User: A lone phenylalanine, set on a helix among aliphatic and charged side chains, is the only aromatic residue at this site on a putative pre-16S rRNA nuclease from unclassified Candidatus Margulisiibacteriota.

The target, possibly one domain of the protein, is: MNRLLGIDYGEKRIGVALSDPLQIIASPFKVVANDNKAISEIKEIIKEYDVSEIVVGRPINLKGAETASTIKAREFKEKLEQEISLPIAFWDERLSTKSANNALLEGNVSRGKRKQLVDKIAAVFILQSYMDCRKRK

The starting 90-residue minibinder is: DLREKYEIAEEILKKLEEKYPDFPAVIRLARSRLRDFKYYVEYLEENGEDDEYEKRAEAALKSLYAFFEMFAEDVDFDEELEEILERLRQ

The two are predicted to dock like this:
Amino acid sequence: MNRLLGIDYGEKRIGVALSDPLQIIASPFKVVANDNKAISEIKEIIKEYDVSEIVVGRPINLKGAETASTIKAREFKEKLEQEISLPIAFWDERLSTKSANNALLEGNVSRGKRKQLVDKIAAVFILQSYMDCRKRK
Amino acid sequence: DLREKYEIAEEILKKLEEKYPDFPAVIRLARSRLRDFKYYVEYLEENGEDDEYEKRAEAALKSLYAFFEMFAEDVDFDEELEEILERLRQ
């Protein structure tokens, strides 16, 4: 079985999570700088870890409205689709039971210490929510 | 030995909760993984060999390890935490 890859898109940094090969548990993996090499780094991860599907978080606000962040994430997803033939899901972060917890985490995290930690964990929440929701069906 | 691995992972997580109280959502995620791991280990102890639960236990353990490695990269583990983490690798 192949792994799933989760993405928390940011303008400066992209958080990446990977599932196990049985697609049960999402784990933190790395942060990729959002520059002109970001997609090639993601393609290397896909090849090295035998990724079969990608999940990109859709960052909408709590009322369900799209924001500037949503537009940027969608543009990034479209760029990925141009270069990667794998299925790529756009997953509503509100459907994650962890979206509210991510907001609280960011408010509580000591600034300047560990922004990469937060980015990786956000990607884990996105991917885990996607996998949990699909298994319920 | 899965029970030994569980006890080591629990020890690490307790110390992380004490030393890094500013990361509550991260700790909560690790706590959830530890609960899953405990459940699978206890199932195997009570029921014997089971391919599915062995794979689930291994996945939970690998996820806990990835979580602890992420923490070690982003904060300075003291010598005690590094030694405990090394025991988990073996």

How are its mutations judged?

Expert: Each candidate is made from the incumbent, the best design so far, and compared with it. All structures and effects on binding here are computed predictions, not laboratory measurements.

User: Is the F23Y version a better binder than the starting design?

Expert: No, it is predicted to be poorer. The binder's Phe23 sits in a loop and rests against the target's Val109, Arg114 and Leu117. With tyrosine, the binder has no reliable placement, perhaps because the hydroxyl is unwelcome in a largely nonpolar contact.

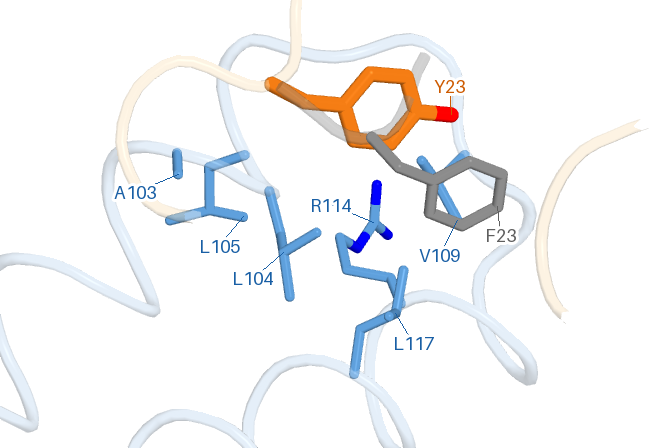
F23Y is shown near the target's Val109, Arg114 and Leu117, with the old side chain gray, the new one orange and target residues blue. Dashes in these pictures mark polar contacts in a single prediction; the discussion ignores those that don't recur across predictions.

User: Is binding impaired by F71L?

Expert: Yes, it is predicted to be impaired. Phe71, on the binder's third helix, has no lasting target contact, yet leucine leaves the docking uncertain. The contacts do not explain this loss.

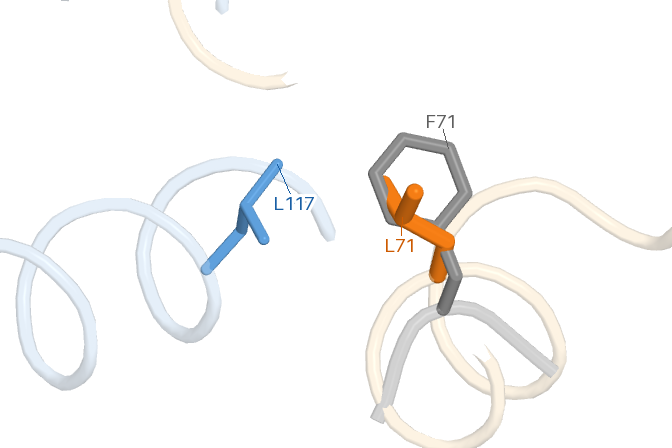
F71L is shown with the target's Leu117.

User: Which way does affinity move with D76G?

Expert: Upward, in the prediction, making this candidate the incumbent. Neither residue at this binder loop position holds on to the target. Elsewhere, the binder's Asp74 gains a salt bridge to the target's Lys120, while the binder's Lys55 loses contact with the target's Leu22. Glycine's flexibility may let the neighboring helix end settle more favorably.

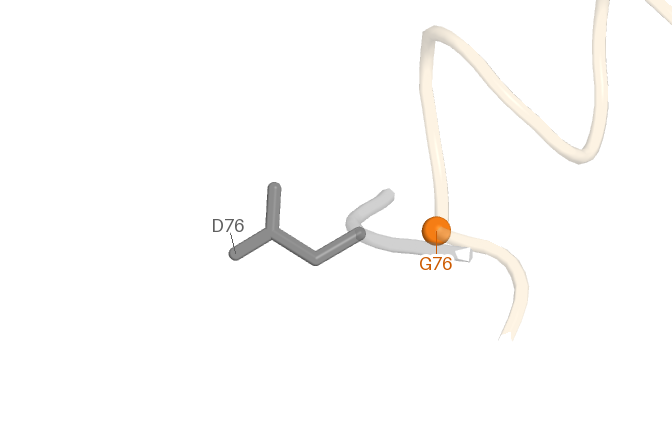
D76G is shown with no target residue close enough to draw.

User: Does D74T make a better binder than this incumbent?

Expert: No, a far poorer one is predicted. Asp74, on the binder's third helix, pairs with the target's Lys120, and neutral threonine cannot keep that salt bridge. Losing the charge may be why no dependable complex emerges.

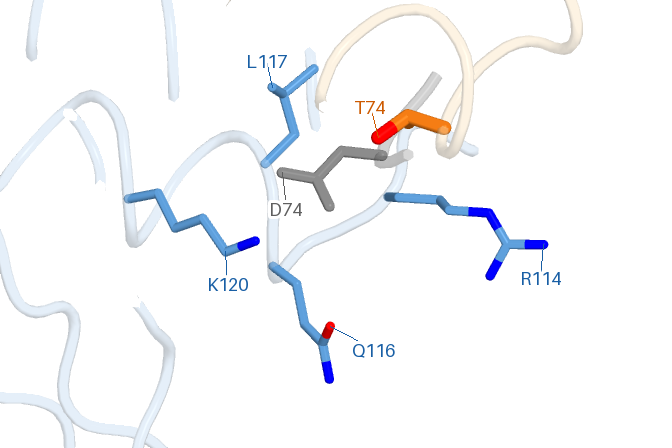
D74T is shown with the target's Gln116, Leu117 and Lys120.

User: Does R56W impair binding?

Expert: Yes, severely, according to the model. The binder's Arg56, on the third helix, only grazes the target's loop residues Leu22 and Ile24. Tryptophan might seem suited to such greasy neighbors, but the binder's placement becomes doubtful, possibly because the rigid ring does not fit.

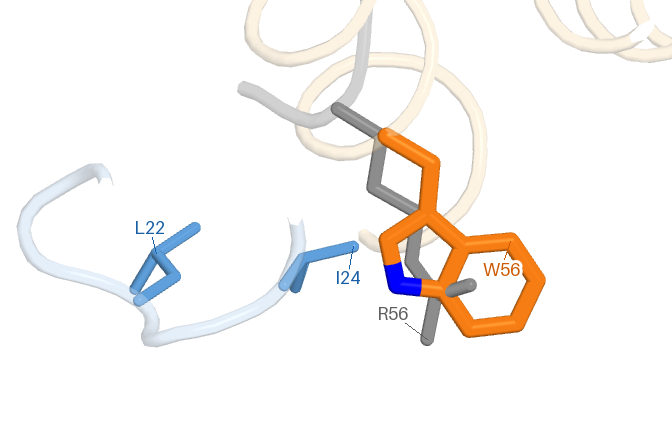
R56W is shown with the target's Leu22 and Ile24.

User: Where does affinity go with S63T?

Expert: Predicted affinity goes sharply downward. Ser63, on the binder's third helix, hydrogen-bonds to Ser27 on a target strand. Threonine keeps the hydroxyl but yields no convincing docking, which suggests little room for its extra methyl group.

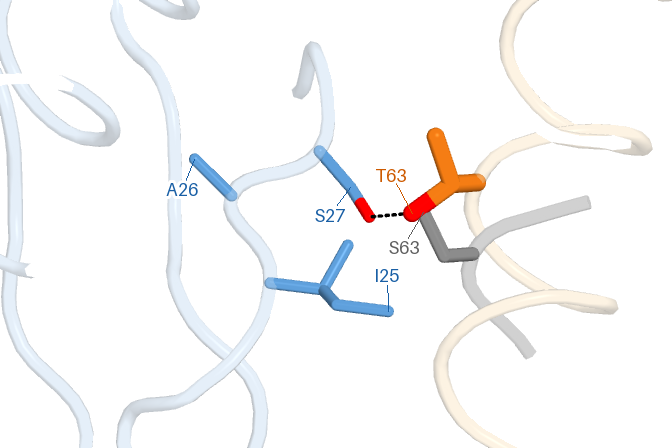
S63T is shown with the target's Ile25, Ala26 and Ser27.

User: Is the D22T candidate a better binder than the incumbent?

Expert: No, they are predicted to be on par, so the incumbent stays. The binder's loop residue Asp22 lies against the target's Gly107 and Asn108, whereas threonine just brushes the target's Glu106. The original contacts appear to contribute little.

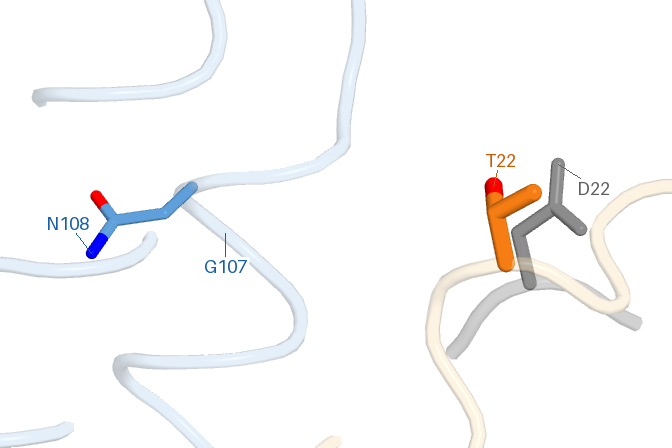
D22T is shown with the target's Gly107 and Asn108.

User: Does binding suffer with V75H?

Expert: Yes, it is expected to suffer greatly. Val75, at the end of the binder's third helix, lightly touches the target's Leu117. With histidine the bound arrangement is unclear, and a larger, more polar ring may be hard to accommodate beside that leucine.

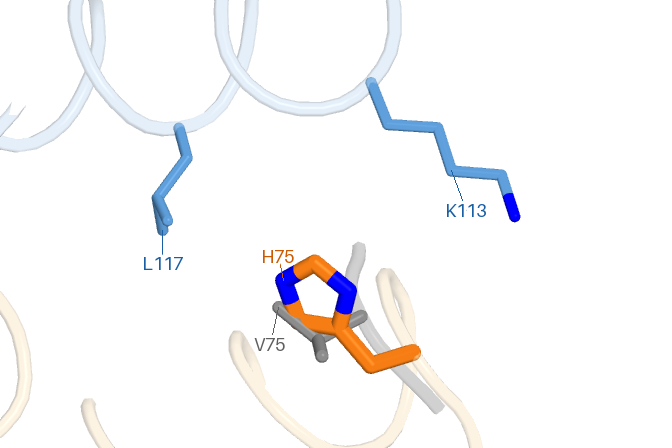
V75H is shown with the target's Lys113 and Leu117.

User: In which direction does A25V shift affinity?

Expert: Computed affinity rises, and the mutation joins D76G in the incumbent. Ala25, on the binder's second helix, makes no consistent contact in the previous incumbent, but valine reaches the target's Ala103, Leu104 and Phe125, that lone aromatic. Its added methyl groups probably fill a hydrophobic gap that alanine leaves open.

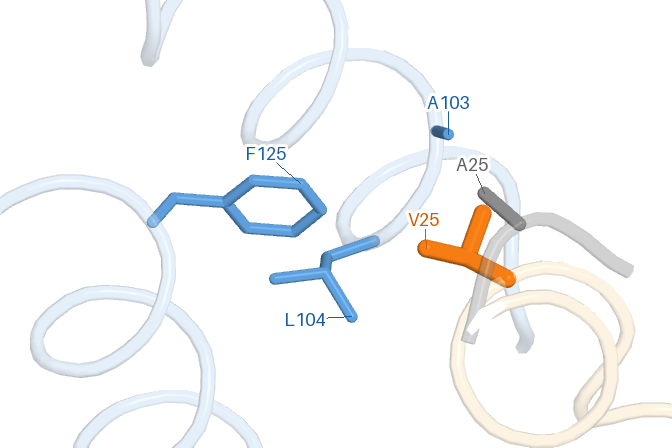
A25V is shown with the target's Ala103, Leu104 and Phe125.

User: Does D22Y give a better binder?

Expert: No, it is modelled as about equal and is not kept. The binder's Asp22 now only skims the target's Gly107 and Asn108, and tyrosine similarly skims the target's Glu106. As with threonine, the position seems too peripheral to matter much.

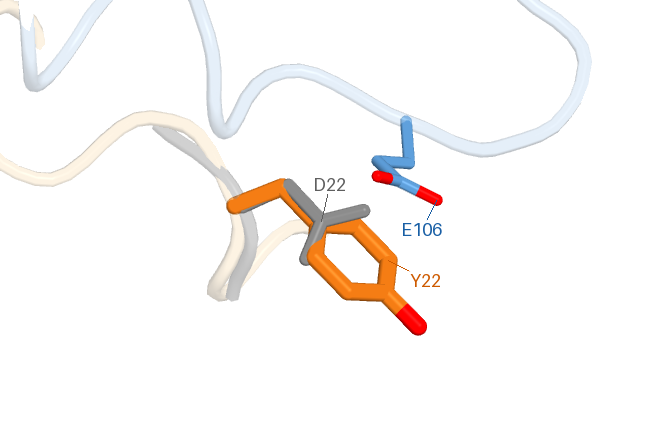
D22Y is shown near the target's Glu106, with the old binder laid onto the new pose.

User: Is binding weakened by A59M?

Expert: Yes, the predicted loss is large. Ala59, on the binder's third helix, nestles against Asp20 in a target loop. Methionine leaves the binder without a trustworthy placement, probably because a long side chain crowds this close approach.

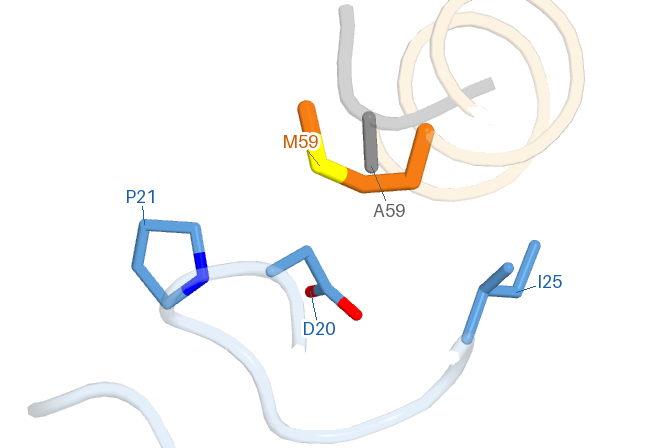
A59M is shown with the target's Asp20, Pro21 and Ile25.

User: Which way does K62E take affinity?

Expert: Strongly upward, by prediction, so the incumbent becomes A25V/K62E/D76G. Lys62, on the binder's third helix, has no stable partner on the target, while glutamate forms a salt bridge with the target's Arg3. Reversing the charge plausibly turns repulsion into attraction.

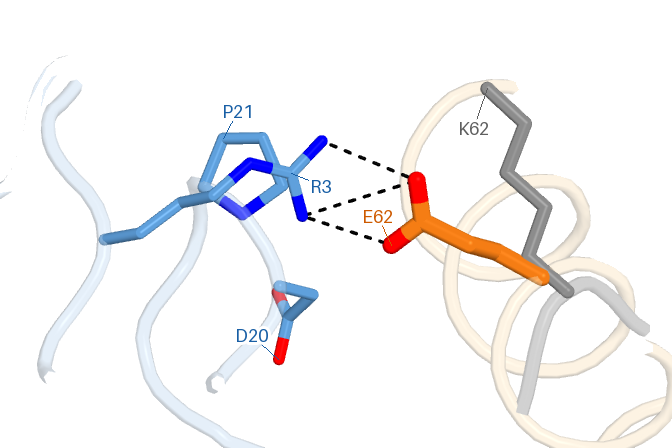
K62E is shown with the target's Arg3, Asp20 and Pro21.

User: Made from this incumbent, is the F71L version a better binder?

Expert: No, the two are predicted to be level, and Phe71 stays. Leucine grazes the target's Leu117, where phenylalanine has no persistent contact. The binder also gains contacts from Val25 and Arg28 to the target's Asn101, and from Lys55 to the target's Leu22, without net benefit. The same mutation hurts the starting design, so its cost apparently depends on the rest of the interface.

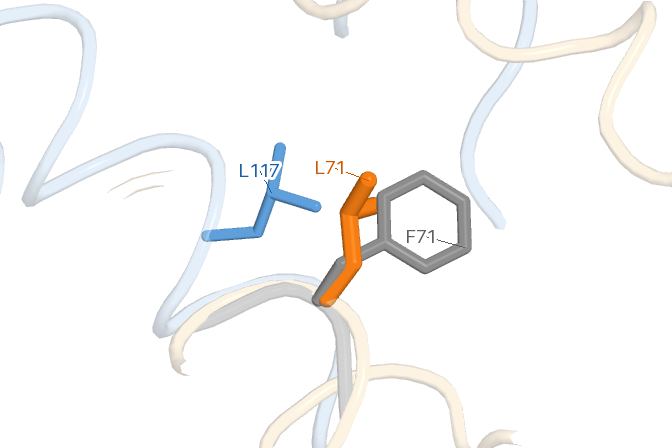
F71L is shown beside the target's Leu117.

User: Is binding impaired by E10S?

Expert: No, predicted binding is preserved, and the incumbent stands. Neither glutamate nor serine engages the target from this spot on the binder's first helix. The binder's Arg28 gains a hydrogen bond to the target's Asn101, again with no evident advantage.

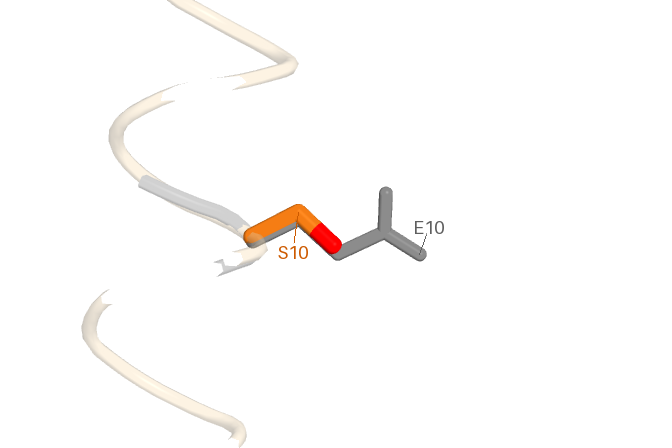
E10S is shown with no target residue near enough to draw.

User: How does affinity move with R33F?

Expert: It falls steeply in the model. Arg33, on the binder's second helix, lies against the target's Ile25 and hydrogen-bonds to the target's Gln128 and the backbone of its Ala26. Phenylalanine's ring cannot donate those bonds, which likely explains why the docking becomes unreliable.

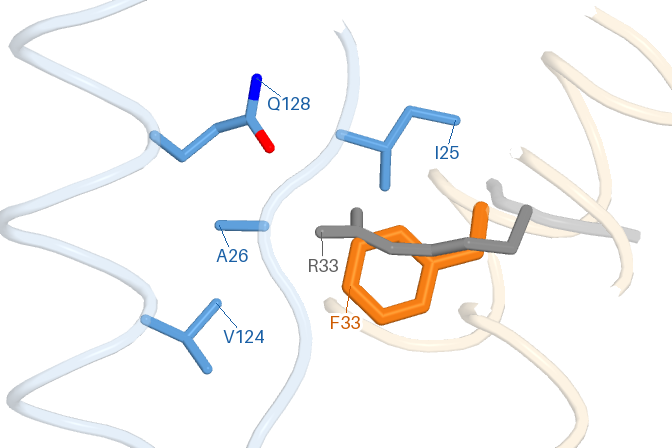
R33F is shown with the target's Ile25, Ala26, Val124 and Gln128.

User: Is the A59N candidate a better binder than the incumbent?

Expert: No, it is predicted to be much poorer. Asparagine keeps alanine's contact with the target's Asp20 and even adds a hydrogen bond to it, so contacts alone do not explain the drop. Together with methionine, it suggests that this binder position needs a small side chain.

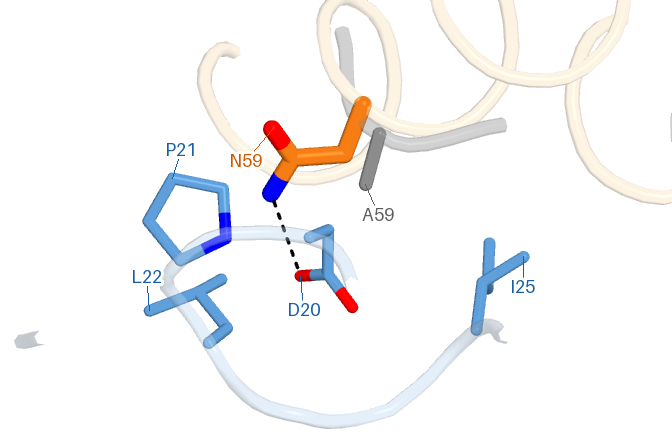
A59N is shown with the target's Asp20, Pro21, Leu22 and Ile25.

User: Which design is best overall?

Expert: A25V/K62E/D76G, which has a confidently modelled interface and is predicted to bind far better than the start.

Its sequence is: DLREKYEIAEEILKKLEEKYPDFPVVIRLARSRLRDFKYYVEYLEENGEDDEYEKRAEAALESLYAFFEMFAEDVGFDEELEEILERLRQ

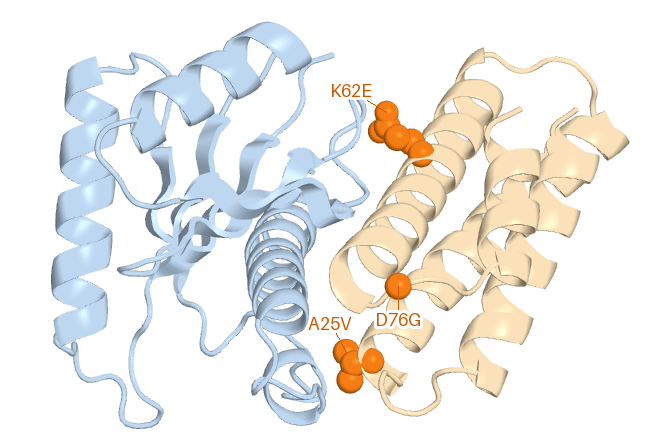
The whole final complex is shown with the target pale blue, the binder pale orange and side chains that differ from the start as orange spheres.

User: What does this target want from a binder?

Expert: The predictions favor a hydrophobic center with specific polar partners around it. The binder's Phe23, Val26, Leu29 and Met70 cover the target's helical patch of Leu117, Ile121 and Phe125, and valine at binder position 25 extends that cover. The binder's Ala66 and Phe67 rest on the target's Pro28.

Around this center, they favor acidic binder residues facing basic target ones: Glu62 opposite Arg3, and Glu73 and Asp74 opposite Lys120. They also favor the binder's Arg33 and Ser63 as hydrogen-bonding partners for the target's strand, and glycine at binder loop position 76. Binder positions 10 and 22 seem indifferent to the mutations tried.

The predictions argue against removing the binder's Arg33 or Asp74, and against adding bulk at its positions 23, 56, 59, 63 and 75, where even an extra hydroxyl or methyl group can be costly.